The target was a glycylpeptide N-tetradecanoyltransferase from a jawed vertebrate, with the sequence: MLLLEHKHRQQCYDTQSSMQTEIFSFKEIAVQGLQKKKVGRGYNDSLVDPYLLFNLPREKMMVEINFLCVHKKLRSKRVAPVLIREITRRVNLEGIFQAVYTAGVVLPKPVGTCRYWHRSLNPRKLIEVKFSHLSRNMTMQRTMKLYRLPEAPKTSGLRPMTVKDVPAVHRLLKEYLSLFNLVPVMSPEEVQHWLLPQENIIDTYVVENSDGKLTDLLSFYTLPSTIMNHPVHHSLKAAYSFYNVHTTTTLLDLMGDALILAKAKGFDVFNALDLMENKTFLEKLKFGIGDGNLQYYLYNWKCPSMGSEKVGLVLQ

The starting design was a 67-residue minibinder, with the sequence: SDDDDRVEIVSVETKRWRKDGYKVVRWTFTLRISDDDDDDDDDDETLVATFVLYRGILTLVKAKVYS

Co-folded model of the target and the binder:
């Protein structure tokens, strides 16, 4: 998106001198079968057996690249090749030879392509800053009524995650992510780092049933965007769907509550990629399909391509 | 031809420490960007870019251009 139609896309690429330091932690990508040196007698592909890559989960240490499409000063053709080559060499000296990254531009060859969808939470502001436009047959009043949300979530037992919840959240997340092909492998410490609520960074809610067991979770992270050339609004507050696990509450109801919670916290728009099971709720919850795609890439690692519904990795 | 347009790595400063029990590596690159004019040093630009590798994430934390 990513974030806003034209203005947010420009603002994401036109970052001034400062970079965001809120970084997605290291993730191991689950890839099975690549390291079958014990059966090397039948192993023949000079680098990697393509059938082993696709159908077997594996874990591989990778670096996440978080600068290729964000910093204006590095997008110069004269500078980028020199810097990328040298930083790659130095990362290799630290023992890391594979990377995962995403980009809005199409490069050869993505392992998955996901589409951005946007749900208006504050349609008046989004229209005033030209993030969105009034539909031809809609007034502002009818548009605001269309996107109206209840004041409180509906799911019983929904509450913010606390540190005591980390073991249960870790288990829920690990079990849910086993349904997908490209996933992070998180330790309990990484679950705490990335999911434990932090103001203006990450919001995570859990559902606790009457027996005191956690059955579901929802999460979304914050990416503010600067609005240029608007006399009143200097920023938009955008929420991004992170990881949402359902075992008892339907995903539709869980995500409906996520929208209500984000609205109550002052978010202007709620964004989601059409990865994992998100296609089951996007239209029903009045998300609009966005213009942008996010392509997932693996550097120095061959992996069969997959549909967006098999992508279970969200990079912040 | 633009043979005079060149990018040169002037220096790379490396710093290592630990944060929360994990290794941190920081690289600060200083690049000179030379013009293809008559070798006037006043036209050179300097780029300073700082990268941090921490817990498997490579982040560009600062980039500035000086004239």
């Amino acid at each position: 998106m990513l974030l806003l139609e034209h203005k947010h896309r420009q603002q994401c690429y036109d970052t001034q001198s400062s970079m965001q330091t809120e970084i997605f932690s290291f993730k191991e990508i689950a890839v099975q079968g690549l390291q079958k040196k014990k059966v090397g007698r039948g192993y023949n592909d000079s680098l990697v057996d393509p059938y082993l890559l696709f159908n077997l989960p594996r874990e591989k240490m990778m670096v996440e690249i978080n600068f290729l499409c964000v910093h204006k000063k590095l997008r110069s053709k004269r500078v980028a090749p020199v810097l990328i080559r040298e930083i790659t060499r130095r990362v290799n000296l630290e023992g890391i030879f594979q990377a995962v990254y995403t980009a809005g531009v199409v490069l050869p060859k993505p392992v998955g392509t996901c589409r951005y969808w946007h749900r208006s939470l504050n349609p008046r502001k989004l229209i005033e800053v030209k993030f969105s436009h009034l539909s031809r047959n809609m007034t502002m009043q009818r548009t605001m009524k269309l996107y109206r949300l209840p004041e409180a979530p509906k799911t019983s037992g929904l509450r913010p995650m606390t540190v005591k919840d980390v073991p249960a959240v870790h288990r829920l997340l690990k079990e849910y992510l086993s349904l997908f092909n490209l996933v992070p492998v998180m330790s309990p410490e990484e679950v705490q780092h990335w999911l434990l609520p932090q103001e203006n960074i990450i919001d995570t809610y859990v559902v606790e049933n009457s027996d005191g067991k956690l059955t579901d979770l929802l999460s979304f992270y914050t990416l503010p965007s600067t609005i240029m050339n608007h006399p009143v609004h200097h920023s938009l507050k955008a929420a991004y769907s992170f990881y949402n696990v359902h075992t008892t509450t339907t995903l539709l109801d869980l995500m409906g509550d996520a929208l209500i919670l984000a609205k109550a916290k002052g978010f202007d728009v709620f964004n989601a990629l059409d990865l994992m099971e998100n296609k089951t709720f996007l239209e029903k919850l009045k998300f609009g399909i966005g213009d942008g795609n996010l392509q997932y890439y693996l550097y120095n690692w061959k992996c069969p391509s997959m549909g967006s519904e098999k992508v279970g990795l969200v990079l912040q | 031809s633009d043979d005079d347009d060149r990018v040169e790595i002037v220096s790379v400063e490396t710093k290592r420490w630990r944060k929360d029990g994990y290794k941190v590596v920081r690289w600060t690159f200083t690049l000179r960007i030379s013009d293809d004019d008559d070798d006037d040093d006043d036209d050179d630009e300097t780029l300073v870019a700082t990268f941090v590798l921490y817990r498997g994430i490579l982040t560009l934390v600062k980039a500035k251009v000086y004239s």

The site comprised a target strand (V63 to N66) and a helical surface where hydrophobic V79, L83, I87 and V91 lay among charged E86, R90 and E94. The binder faced it mainly with four strands. Structures and binding effects were all predicted computationally rather than measured. Replacements were made in the current lead, initially the starting binder.

In the mutant carrying L53→N and T59→F, predicted target binding was greatly diminished. Binder L53, on the third strand, had rested against target E94, while T59, on the fourth, had no stable partner. The mutant could not be placed reliably, so its contacts offered no explanation.

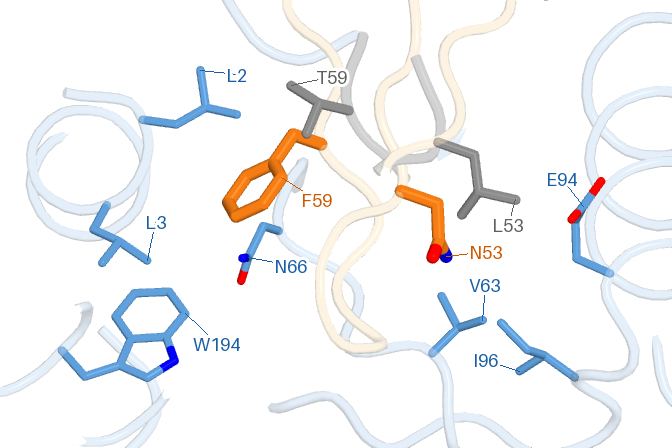
L53→N and T59→F near target N66, E94 and I96, with old side chains gray, new ones orange and target residues blue. These views use one predicted model apiece and draw its polar contacts as dashes; the text follows the consensus of the predictions, so the two can differ.

Introducing W27→D and L31→W into the second strand sharply lowered predicted affinity. Binder W27 had covered target I87, R90, V91 and E94, and binder L31 had met target L83. No dependable pose emerged. Either a carboxylate facing hydrophobic and acidic residues or crowding by the new tryptophan could have been responsible.

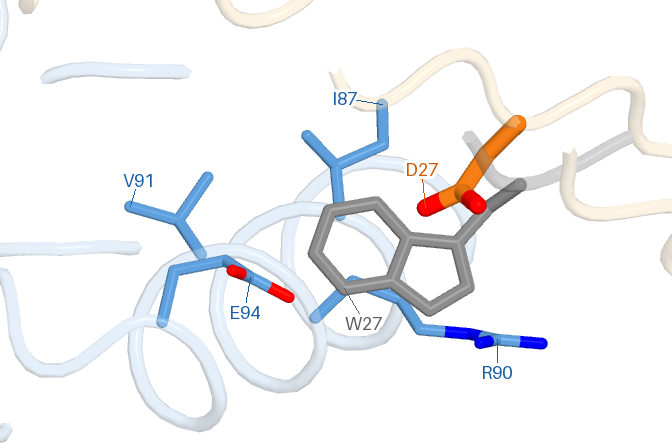
W27→D beside target I87, R90, V91 and E94.

Together, V7→K and F29→I strengthened predicted binding, and this design became the current lead. On the first strand, lysine kept valine's contacts with target R78, V79 and V82, presumably through its long aliphatic stem. On the second, isoleucine retained target L83 and E86 but gave up I87 and R90. The binder shifted, and its D4 formed a salt bridge with target R85. The smaller residue at position 29 may have allowed better seating, although neither replacement was isolated.

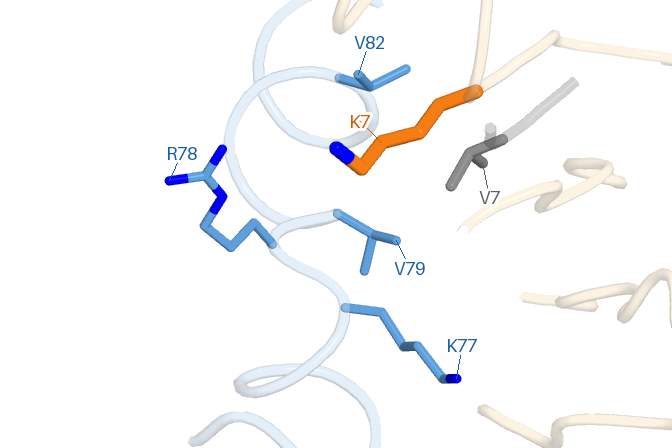
V7→K beside target R78, V79 and V82.

With K7→V, T59→P, V61→T and K62→D, modelled binding was diminished. Valine touched the same residues as lysine, but the binder moved and lost the bridge to target R85. None of the new fourth-strand residues engaged the target steadily, though proline, lacking an amide hydrogen, may have disturbed that strand.

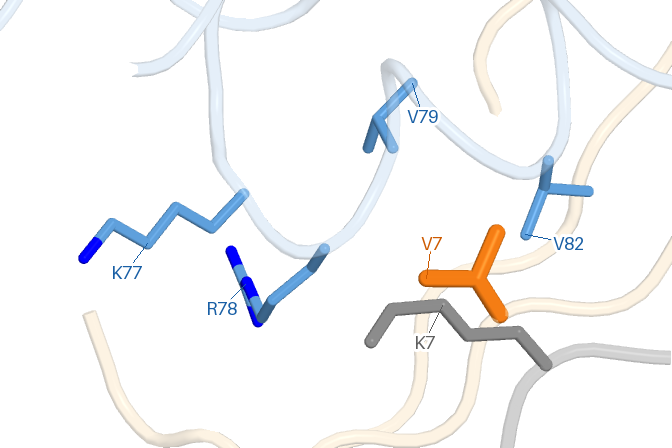
K7→V beside target R78, V79 and V82.

Introducing D5→I, V61→T, A63→V and K64→E kept predicted affinity about level, and the current lead stayed. Valine at position 63 reached target L74, which alanine had only grazed, while the other replaced positions remained without stable partners. Lost salt bridges to target R85 and K73 may have offset the added packing.

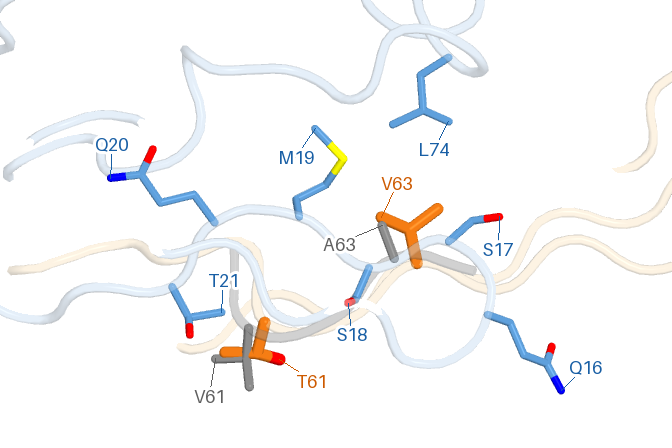
A63→V and V61→T with target L74 and Q16 to T21.

The replacements L58→I and K64→H weakened computed binding. Binder L58 had formed backbone hydrogen bonds with target E64 and N66 while its side chain lay against I65, I87 and V91. Isoleucine lost those bonds and met only target V63 and V91. Since binder position 64 had no steady contact either way, the likelier cause was isoleucine's branching next to the backbone, which may have upset strand pairing.

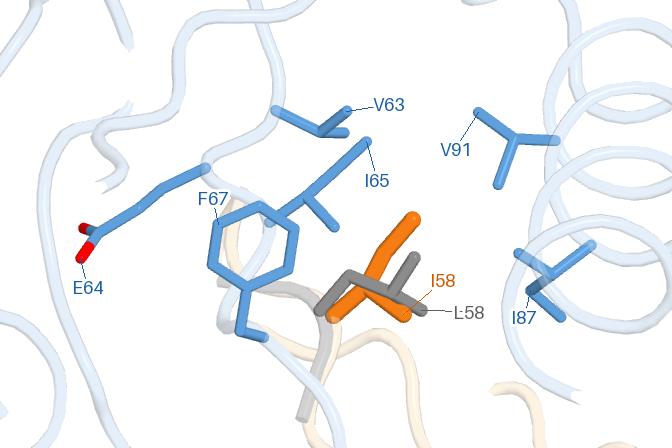
L58→I among target V63, E64, I65, I87 and V91.

In the mutant bearing T14→E and T59→H, predicted binding was reduced. Before and after, binder position 14 on the first strand only brushed target R90, as position 59 did target N66. The contacts did not explain the decline.

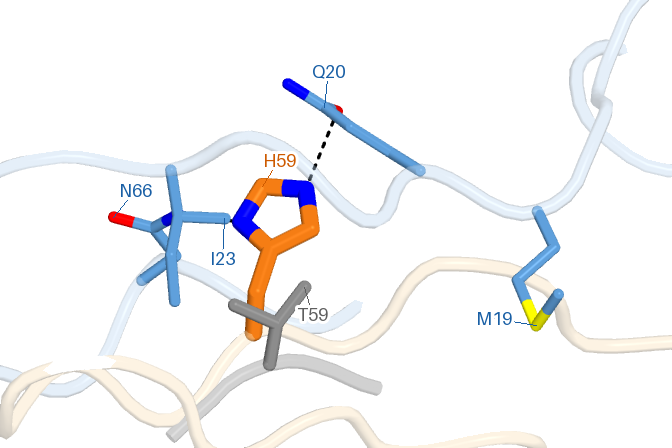
T59→H near target M19, Q20, I23 and N66.

Introducing R16→K and G56→I greatly lowered expected affinity. Binder R16 had formed a salt bridge with target E94, and G56, in the loop before the fourth strand, a backbone hydrogen bond with target E64. The new pose was too uncertain to interpret, but lysine has a shorter reach than arginine, and isoleucine may have restricted the loop's conformation.

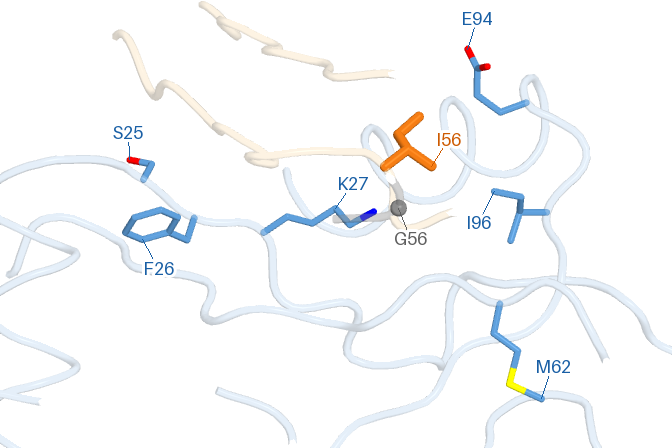
G56→I near target F26, M62, E94 and I96.

Combining K7→R, V12→T, F51→Y and K62→L left predicted binding essentially unchanged, and none was kept. Arginine traded lysine's packing for a hydrogen bond to the backbone of target K77, and threonine hydrogen-bonded to target E86. Tyrosine met target I87 as phenylalanine had, and position 62 stayed unengaged. A salt bridge to target K73 disappeared, so gains and losses may have balanced.

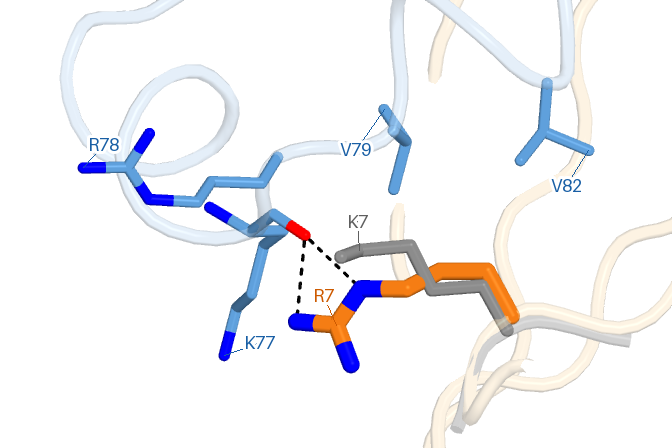
K7→R beside target K77, R78, V79 and V82.

With I9→V and G56→N, modelled binding was enhanced, and both entered the current lead. The shorter valine kept target E86 but released V82, and as the binder shifted, its L31 gained target V82 and L83. Asparagine preserved the backbone bond to target E64. It adopts glycine-like turn conformations far more readily than isoleucine, which might explain why the loop accommodated it.

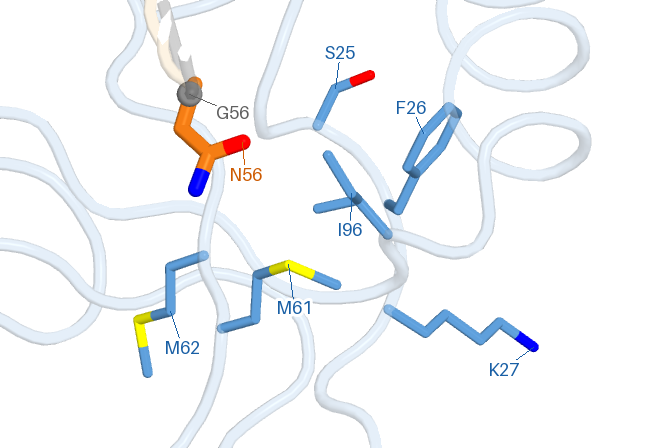
G56→N near target F26, M61, M62 and I96.

Introducing I29→F and N56→G, both reversions, lowered predicted affinity steeply. Phenylalanine reached target R90 but abandoned L83, and in the altered pose binder V12 left target E86. Glycine kept the bond to target E64. The contacts suggested that isoleucine fitted the helical surface better, though a more flexible loop may also have contributed.

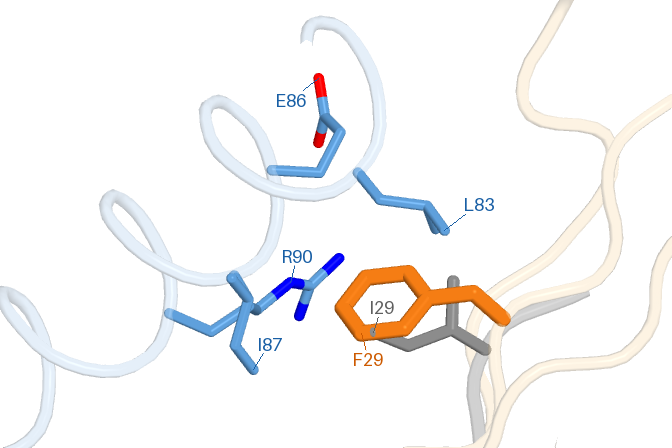
I29→F against target L83, E86, I87 and R90.

The pair K23→L and L47→G weakened modelled binding. Leucine at position 23, on the second strand, could not reproduce lysine's salt bridge with target E94. On the third, glycine removed a side chain that had spanned target L74, V79 and L83, leaving a marginal contact with L74. Either the lost charge pair or the lost hydrophobic cover could account for the result.

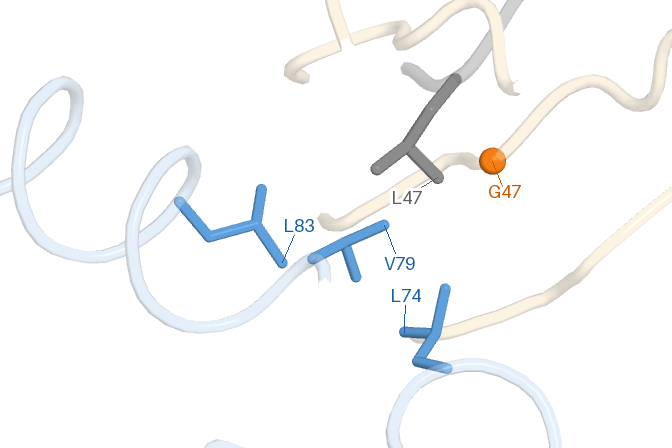
L47→G beside target L74, V79 and L83.

For the mutant with V25→I and L58→F, computed binding was greatly diminished. Isoleucine made fuller contact with target E94, but the pose changed and binder K23 and L53 both lost that residue. Phenylalanine kept the backbone bonds and target I87 and V91, yet lost I65. Intact strand pairing apparently could not compensate for the added bulk at one or both positions.

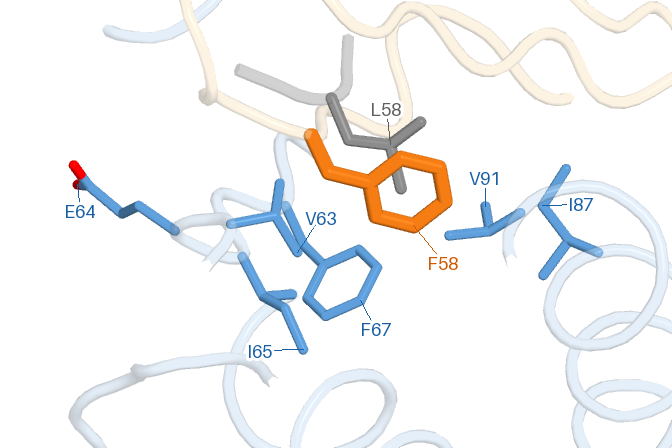
L58→F among target E64, I65, F67, I87 and V91.

Introducing Y22→H, V24→A, K62→S and A63→V raised predicted affinity, and all four passed into the current lead. Histidine, on the second strand, hydrogen-bonded to target E189, which tyrosine had scarcely reached. Valine settled against target H71, K73 and L74, whereas binder positions 24 and 62 remained unengaged. In the shifted pose, binder N56 also bonded to the backbone of target M62. Because A63→V had earlier appeared in a neutral design, any benefit from it probably depended on the accompanying replacements.

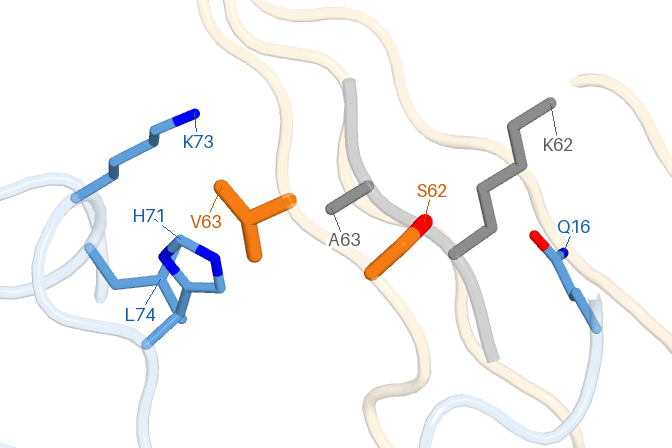
A63→V and K62→S near target Q16, H71, K73 and L74.

Together, L53→F and R55→E severely weakened predicted binding. Phenylalanine kept target E94 and added I96. In the binder's loop, glutamate forfeited arginine's salt bridge with target E189 and its contact with H193, and hydrogen bonds from binder H22, N56 and L58 to target E189, M62 and N66, respectively, also vanished. Repulsion between the glutamates was a plausible cause, although the larger ring could have contributed.

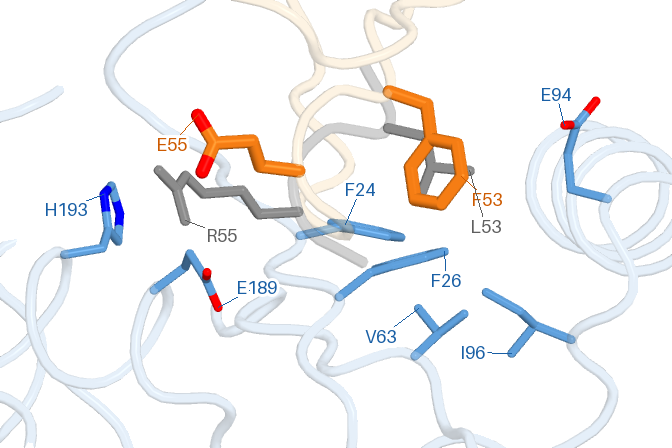
R55→E and L53→F near target F26, E94, I96, E189 and H193.

In the mutant carrying V12→T and E45→V, predicted binding was roughly preserved, and the current lead stood. Threonine again hydrogen-bonded to target E86 while staying against R90. Valine, on the third strand, removed a salt bridge with target K77. These effects may have cancelled, or both may have been small.

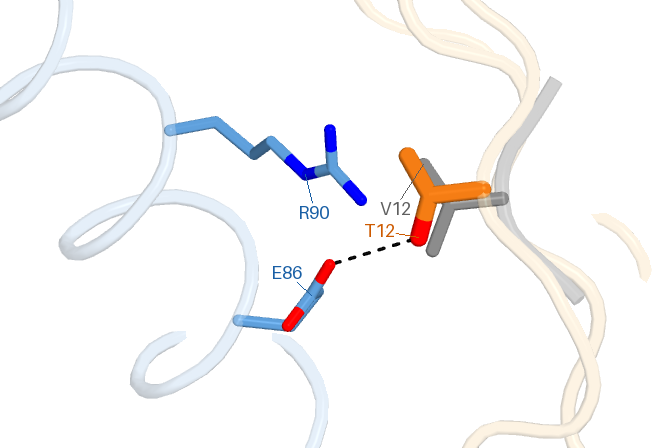
V12→T beside target E86 and R90.

The best design overall therefore carried V7→K, I9→V, Y22→H, V24→A, F29→I, G56→N, K62→S and A63→V. It was predicted to bind far better than the starting design, with a confidently modelled interface, and its sequence was: SDDDDRKEVVSVETKRWRKDGHKAVRWTITLRISDDDDDDDDDDETLVATFVLYRNILTLVSVKVYS

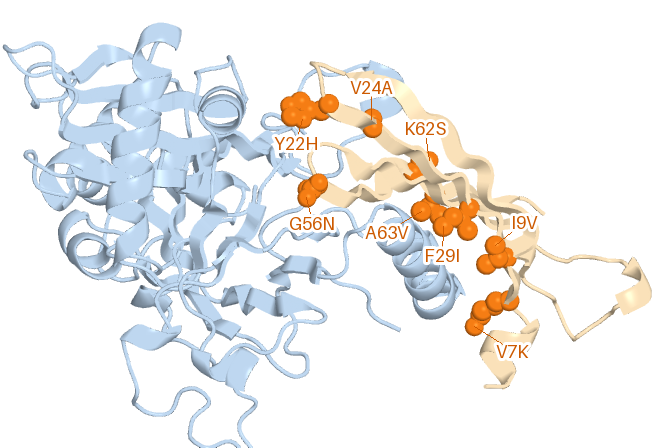
The final complex, with the target pale blue, the binder pale orange and side chains differing from the start as orange spheres.

Since replacements always came in groups, preferences at single positions remained inferences. The predictions favored a binder that paired its backbone with target E64 and N66 through N56 and L58, and covered the helical surface with hydrophobic W27, I29, L31, L47, F51 and L58. Fit appeared to matter more than size, with isoleucine favored at binder position 29, leucine at 53 and 58, and valine at 63 suiting the patch around target L74. At the rim, the predictions favored complementary polar groups: binder R16 opposite target E94, and binder H22 and R55 opposite target E189. Binder positions 7 and 12 tolerated conservative changes. Designs were disfavored when they placed acids at binder positions 27 or 55, aromatic rings at 31, 53 or 58, isoleucine at 56 or 58, or glycine at 47, as was every design that replaced T59.